Editing a minibinder against an (S)-ureidoglycine aminohydrolase cupin domain-containing protein

The target, from the fern family Pteridaceae: MSVSSVQHLSGAPLKLGAPSCTARTSKVRRNCGSVVYARERPSVEKLYRIFVEKNITQERANELGVQRWHRWESGKSCHDFKWEVDEQVYITKGRIEVKPLDCPYSTYFYAGDLVRFPKWLVATLTIEKDYEHRYRFLAYGEGEE

The starting binder, 63 residues long: NEERREIVRLANALFDKYAADRGKPSFEEYQARQSFFVEVLSYLERNPSAYPAVKRALEEALQ

Backbone model:
């Protein structure tokens, strides 16, 4: 059985701008010294309801069955992405920079991190080199224990 | 609920089968997978009685 074209949605056409891969001016100076002082900013994760478990154990990864999840690889790239469903991601290689729309700051996730991105998040995803993650889409309520 | 979780499992399994047949997915294919997932779940939210038919269609596609 073949399925013909899907019903076209009426309304204004959705238009996406070019990826935002402009050079950044972030300069990191590392000095020995005290930890971050008390002037706290809400993290990007907190502001945009991104849930992260940093550097999870192999036991937890095995319990989740991440080896059975979909796999995605990328070299250097920059993409705009809109989550229309919650997504869980387990990063196995490299680093991804996530900069939400209208946010002046990026956040970074690294190999070993388990991240859940919420429905309706819009962000620019930037990868500088060899990157791999496992991912799955989540139904409403799934994984929220 | 359990019905939604079952559909999610079947849809994810179908994506895995499709990816294996085609090698590494492009970013455009990644976006298309999301769109398919959203369409199925949205349809079932509007039409809960369709669950048995949707489940069977996914099972047949997996074989």
């Amino acid at each position: 059985m073949s399925v013909s074209s899907v019903q076209h949605l009426s309304g204004a056409p959705l238009k996406l701008g070019a990826p935002s891969c402009t050079a950044r001016t972030s300069k990191v100076r590392r000095n020995c010294g005290s930890v971050v002082y008390a002037r706290e900013r809400p993290s990007v994760e907190k502001l945009y309801r991104i849930f992260v478990e940093k550097n999870i154990t192999q036991e937890r990864a095995n319990e989740l069955g991440v080896q059975r999840w979909h796999r995605w690889e990328s070299g250097k790239s920059c993409h705009d992405f809109k989550w229309e469903v919650d997504e869980q991601v387990y990063i196995t290689k490299g680093r991804i920079e996530v900069k939400p729309l209208d946010c002046p700051y990026s956040t970074y996730f690294y190999a070993g991190d388990l991240v859940r991105f919420p429905k309706w998040l819009v962000a620019t995803l930037t990868i500088e080199k060899d990157y791999e993650h496992r991912y799955r889409f989540l139904a409403y309520g799934e994984g929220e224990e | 609920n359990e019905e939604r979780r079952e559909i999610v499992r079947l849809a994810n399994a179908l994506f895995d089968k499709y990816a294996a047949d085609r090698g590494k997915p492009s970013f455009e294919e990644y976006q298309a997978r999301q769109s398919f997932f959203v369409e199925v779940l949205s349809y079932l939210e509007r039409n809960p009685s369709a669950y048995p038919a949707v489940k069977r269609a996914l099972e047949e596609a997996l074989q």

The site spans several target strands and their neighbouring loops. It is rich in rings, including His70, Trp72, Phe81, Tyr135 and Phe137, with charged residues such as Arg71, Glu73 and Glu87 among them. The binder meets it with its first two helices and the loop between them. All structures and outcomes here are a model's predictions, plausible but untested by experiment.

1. What happens when the binder's second helix takes Phe27→Ser + Tyr30→Ile?

Prediction: The pair is expected to hurt badly. In the starting design, Phe27 lies against target Trp72, His79 and Phe81, while Tyr30 sits among the target's rings and hydrogen-bonds to its Glu87 and His133. The variant cannot be placed reliably on the target. Losing two broad aromatic surfaces is a likely cause, though this round cannot divide the blame.

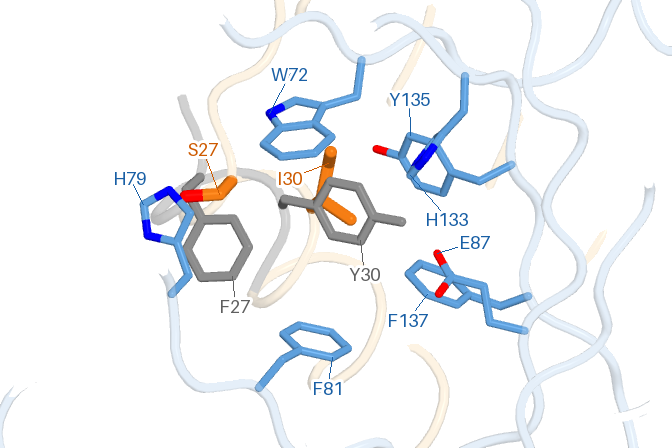
Phe27→Ser + Tyr30→Ile overlaid on the earlier pose, with old side chains gray, new ones orange, and target residues, including Trp72, Phe81 and Glu87, blue. Dashes in these pictures mark polar contacts in a single prediction; only those that persist from model to model count as bonds in the text.

2. Does Lys24→Arg, in the binder's connecting loop, make a difference?

Prediction: The ranking hardly moves. Lysine rests against target Glu73, whereas arginine only grazes Glu73, Ser74 and Gly75. Both are long, flexible and positive, which may make them interchangeable here. Lys24 stays.

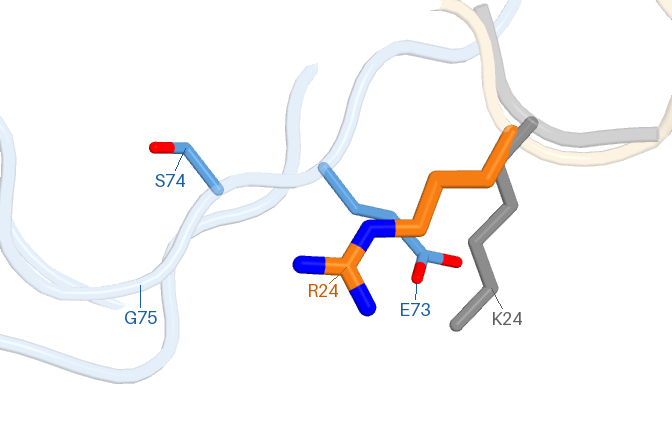
Lys24→Arg beside target Glu73, Ser74 and Gly75.

3. What about Arg4→Tyr, near the start of the binder's first helix?

Prediction: Predicted affinity stays about level. Arginine brushes target Tyr140, and tyrosine brushes target Ala139. With so little contact either way, trading a charge for a ring seems to matter little, and the starting design remains the best design so far.

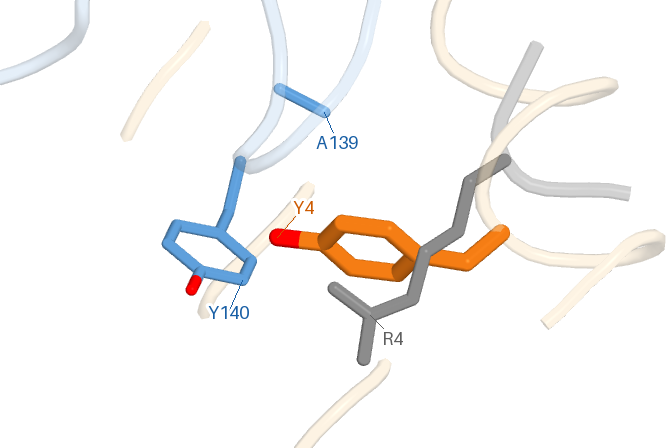
Arg4→Tyr with target Ala139 and Tyr140.

4. How does the binder respond to Tyr30→Leu alone?

Prediction: It ranks far lower, and no dependable pose emerges. Leucine is hydrophobic, but it has neither the flat ring that meets target Trp72, Phe81 and Tyr135 nor a hydroxyl for target Glu87 and His133. Even with binder Phe27 in place, this one substitution is enough to undo the modelled fit.

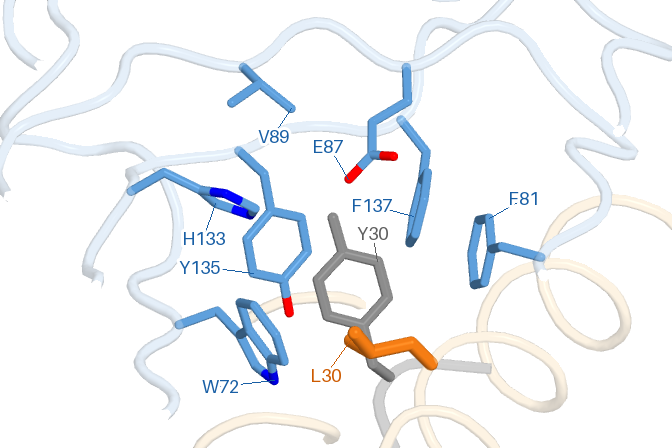
Tyr30→Leu among target Trp72, Phe81, Glu87, His133 and Tyr135.

5. What follows from Val8→Gly, which removes a side chain from the binder's first helix?

Prediction: Predicted affinity rises sharply, and the edit is kept. Valine presses against target Ala139, which glycine scarcely reaches. Other binder residues gain contacts: Arg4 hydrogen-bonds to the backbone of that alanine, Phe37 settles against it, and Arg5 meets target Tyr140. Glycine usually costs a helix some stability, but here the vacated space probably lets the target loop come closer.

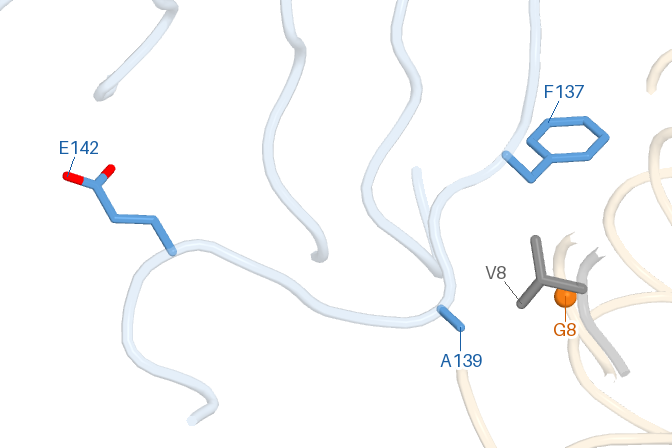
Val8→Gly near target Phe137, Ala139 and Glu142.

6. With Gly8 in place, how does Lys24→Tyr fare in the binder's loop?

Prediction: It ranks lower and is dropped. Tyrosine keeps lysine's contact with target Glu73 and adds contact and a hydrogen bond with target Arg71. The backbone of binder Pro25 also bonds to target Trp72, but binder Arg5 loses target Tyr140. The local gains do not explain the result; perhaps accommodating the ring disturbs the fit elsewhere.

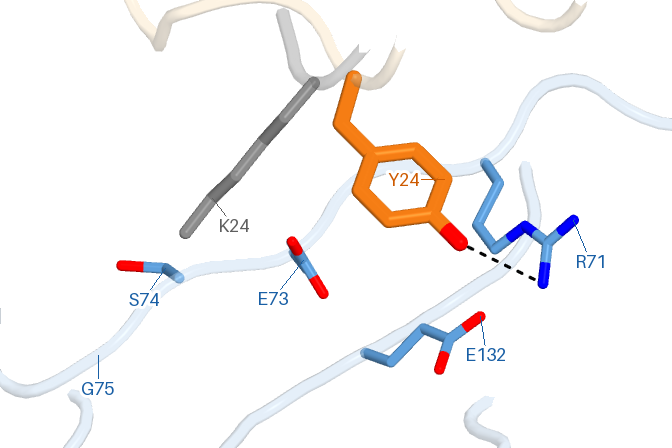
Lys24→Tyr with target Arg71, Glu73 and Glu132.

7. What does Ala19→Gln + Arg33→Asp do, with one edit in each contacting helix?

Prediction: Together they are expected to help, and both are carried forward. Alanine has no lasting target contact, while glutamine reaches target His70 and Arg71 and hydrogen-bonds to the latter's backbone. Aspartate gives up arginine's hydrogen bond to target Tyr135 and only skims that residue and Phe137. Binder Gln34 also loses touch with target Trp83. The added reach at position 19 is an appealing explanation, but neither edit is tested alone.

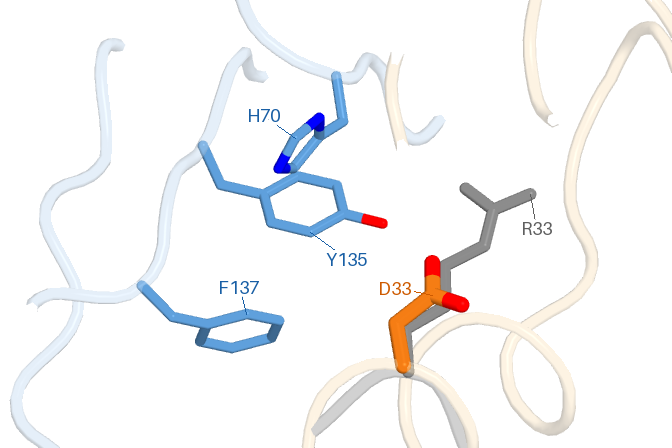
Arg33→Asp with target His70, Tyr135 and Phe137.

8. Where does Asp16→Leu, in the first helix, leave the binder?

Prediction: It ranks higher and becomes the best design so far. Aspartate hydrogen-bonds to target His70, at both side chain and backbone, whereas leucine leans on target Arg68. Binder Arg4 also loses its bond to target Ala139. Exposed hydrogen bonds compete with water and can be worth little, so leucine's new contact and greater preference for helices may outweigh them.

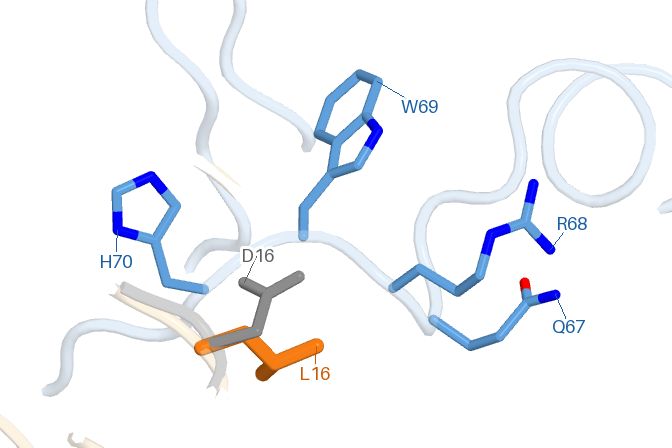
Asp16→Leu near target Arg68, Trp69 and His70, with the earlier binder overlaid on the new pose.

9. How does Gln34→Met play out in the binder's second helix?

Prediction: Little change is expected, and Gln34 is retained. Glutamine touches target Phe81, Glu84, Val85 and Phe137 and hydrogen-bonds to the target backbone at Lys82 and Glu84. Methionine forfeits those bonds, keeps the other contacts and adds target Trp83. Extra nonpolar contact plausibly offsets the lost polar interactions.

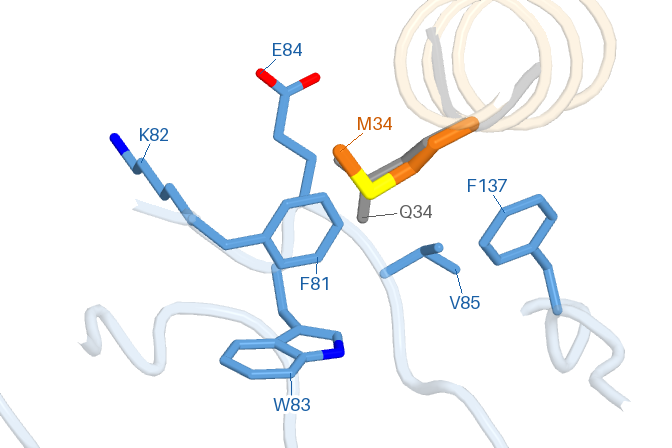
Gln34→Met among target Phe81, Lys82, Trp83, Glu84 and Phe137.

10. What comes of exchanging rings with Phe15→His in the binder's first helix?

Prediction: Predicted affinity falls, so Phe15 stays. Phenylalanine spans target His70 and Phe137, while histidine keeps only His70. Binder Asn12 and Gln19 gain hydrogen bonds to target His70 and Tyr135 respectively, although Asn12 loses target Arg136. The smaller, more polar ring apparently covers this aromatic patch less well, and the new bonds do not seem to compensate.

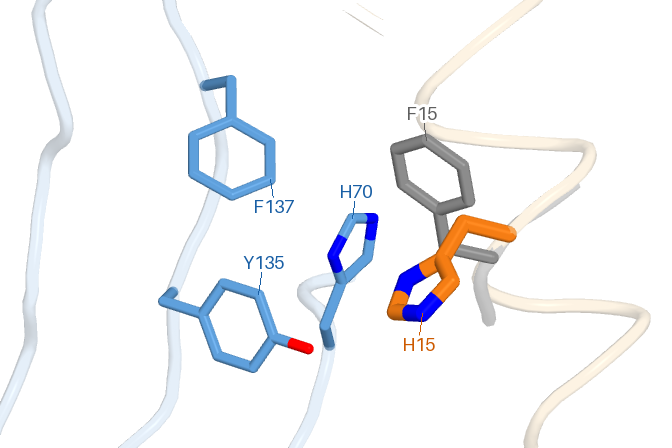
Phe15→His beside target His70, Tyr135 and Phe137.

11. Suppose the binder takes Leu16→Glu + Glu39→Asp: what then?

Prediction: The design ranks about the same, and neither edit is adopted. Glu16 contacts target Arg68, as leucine does, and adds target Trp69. Binder position 39 has no persistent target contact in either form. Unless the edits offset each other, a negative charge is acceptable at position 16. Leucine's advantage in round 8 may therefore reflect reach or helix preference, both of which glutamate also offers.

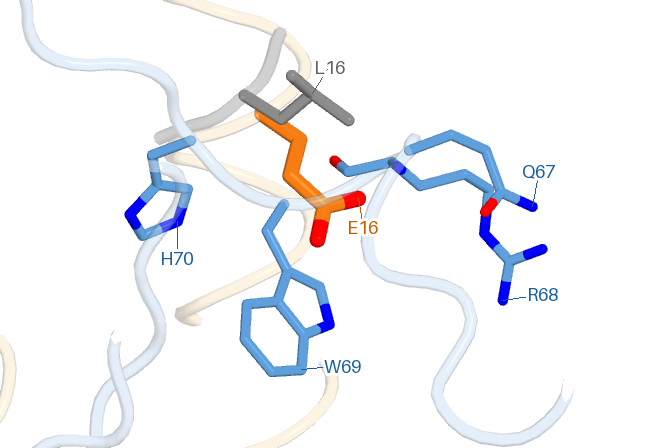
Leu16→Glu near target Arg68, Trp69 and His70.

12. What is the effect of Phe37→Asn, farther along the binder's second helix?

Prediction: This edit is expected to hurt greatly. Phenylalanine covers a nonpolar patch formed by target Val85, Phe137, Leu138 and Ala139. Asparagine instead engages target Tyr140, hydrogen-bonding through both side chain and backbone. Binder Asn12 and Phe15 also lose interactions with target Phe137. A small amide seems a poor replacement for the ring's buried surface.

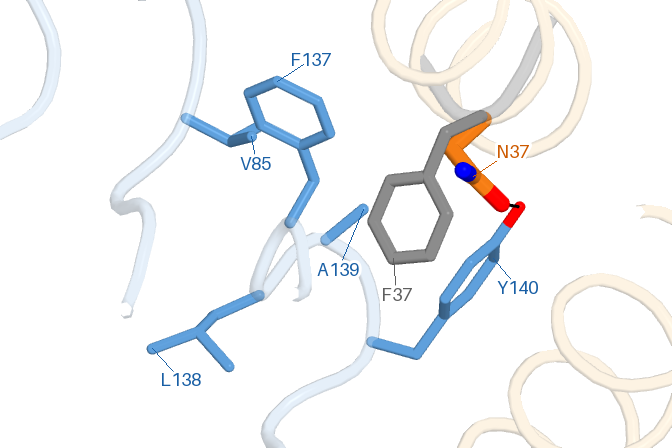
Phe37→Asn with target Val85, Phe137, Leu138, Ala139 and Tyr140.

13. How does a binder carrying Arg5→Tyr + Tyr30→Phe compare?

Prediction: It ranks far lower. Tyr5 contacts target Glu142, in a loop that arginine only skims. Phe30 still meets target Trp72, Phe81 and Tyr135, but without the hydroxyl it loses the hydrogen bonds to target Glu87 and His133, and the binder shifts on the site. Those bonds may help set its position, which would agree with round 4, but Tyr5 could share the responsibility.

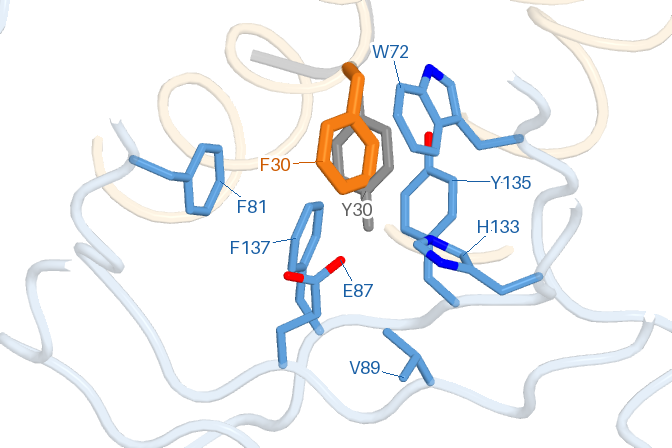
Tyr30→Phe among target Trp72, Phe81, Glu87, His133 and Tyr135.

14. What does Lys24→Pro do in the binder's loop?

Prediction: Predicted affinity rises, and proline is kept. In the best design so far, lysine forms a salt bridge with target Glu73 but also sits near the positive target Arg71. Proline touches both without carrying a charge. Relief of repulsion is unlikely to be the whole story, since neutral tyrosine ranks lower in round 6. Proline's compact shape and restricted backbone may also suit the loop.

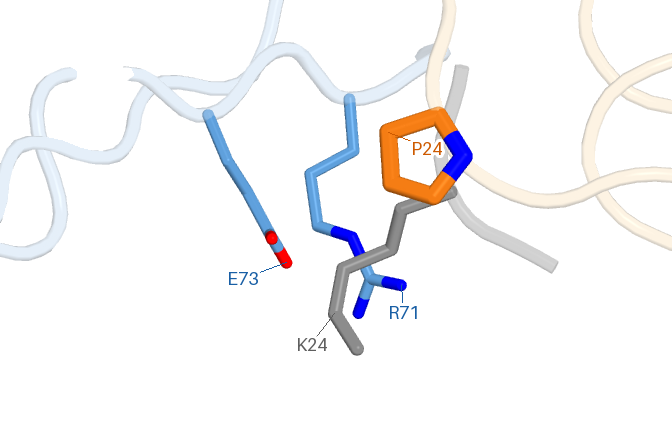
Lys24→Pro beside target Arg71 and Glu73.

15. What should we expect from Phe27→Met + Asp33→Val in the binder's second helix?

Prediction: The variant ranks lower and is set aside. Methionine meets the same target residues as phenylalanine, namely Trp72, His79 and Phe81, and valine makes firmer contact with target Phe137 than aspartate does. These contacts do not account for the decline. A flexible chain may fit the rings less snugly, or branched valine may be unfavorable in the helix, but the pair leaves this unresolved.

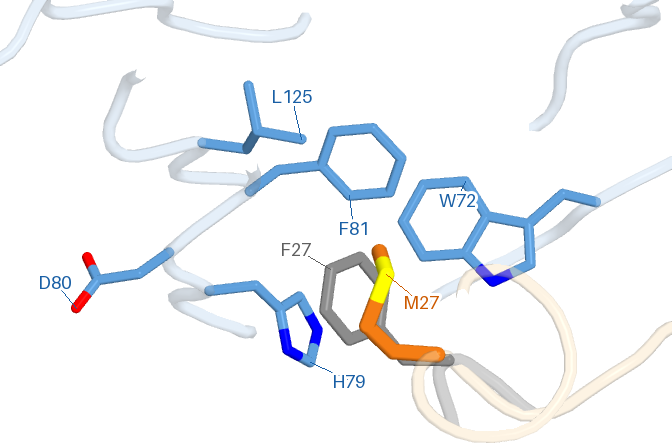
Phe27→Met with target Trp72, His79 and Phe81.

16. How does the binder's loop take Pro24→Tyr?

Prediction: Predicted affinity falls steeply. Tyrosine retains proline's contacts with target Arg71 and Glu73 and adds Trp72, but the binder's pose changes. Its Arg4 and Leu41 now meet target Tyr140, while its Asn12 loses target Arg136. As in round 6, the bulky ring may disturb the wider fit, and here proline's constraint on the loop disappears too.

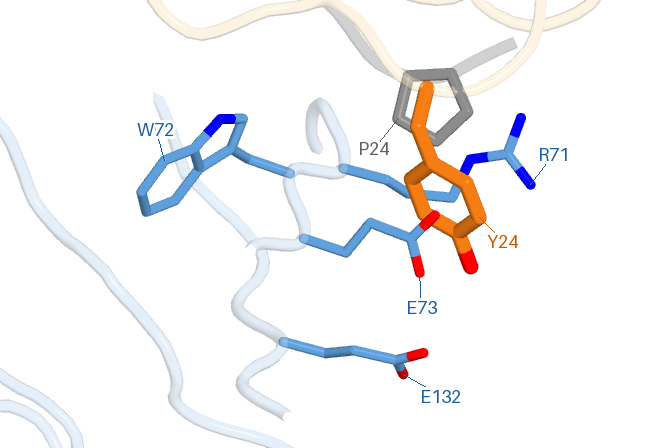
Pro24→Tyr near target Arg71, Trp72, Glu73 and Glu132.

The best design overall comes from round 14. It carries Val8→Gly + Asp16→Leu + Ala19→Gln + Lys24→Pro + Arg33→Asp and ranks far higher than the start.

Its sequence: NEERREIGRLANALFLKYQADRGPPSFEEYQADQSFFVEVLSYLERNPSAYPAVKRALEEALQ

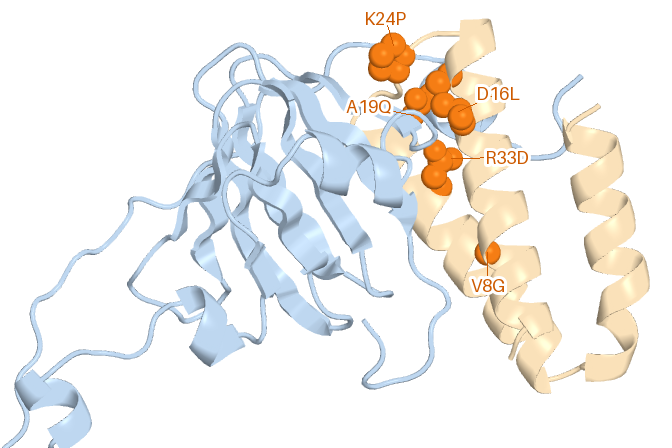
The final complex, with the target pale blue, the binder pale orange and side chains that differ from the start as orange spheres.

What, then, does this target want from a binder? The predictions favor an aromatic core. Binder Tyr30 offers a ring to the target's aromatic cluster and a hydroxyl to its Glu87 and His133. Binder Phe37 covers the nonpolar patch around target Val85 and Leu138, and binder Phe15 bridges target His70 and Phe137. The binder's Phe27 also looks worth keeping, although it is only ever edited alongside another residue.

Around that core, the predictions favor glycine at binder position 8, leaving room near target Ala139, and compact proline at position 24. Position 16 suits a helix-friendly side chain that reaches target Arg68, such as leucine or, apparently, glutamate. Binder Gln19 and Asp33 are favored as a pair, and position 34 accepts either glutamine or methionine.

The modelled results argue against a non-aromatic residue at binder position 30, smaller polar residues at 15 and 37, and tyrosine at 24. In several of those cases the design gains hydrogen bonds and still ranks lower, which suggests preserving the aromatic contacts and the overall fit before adding polar ones.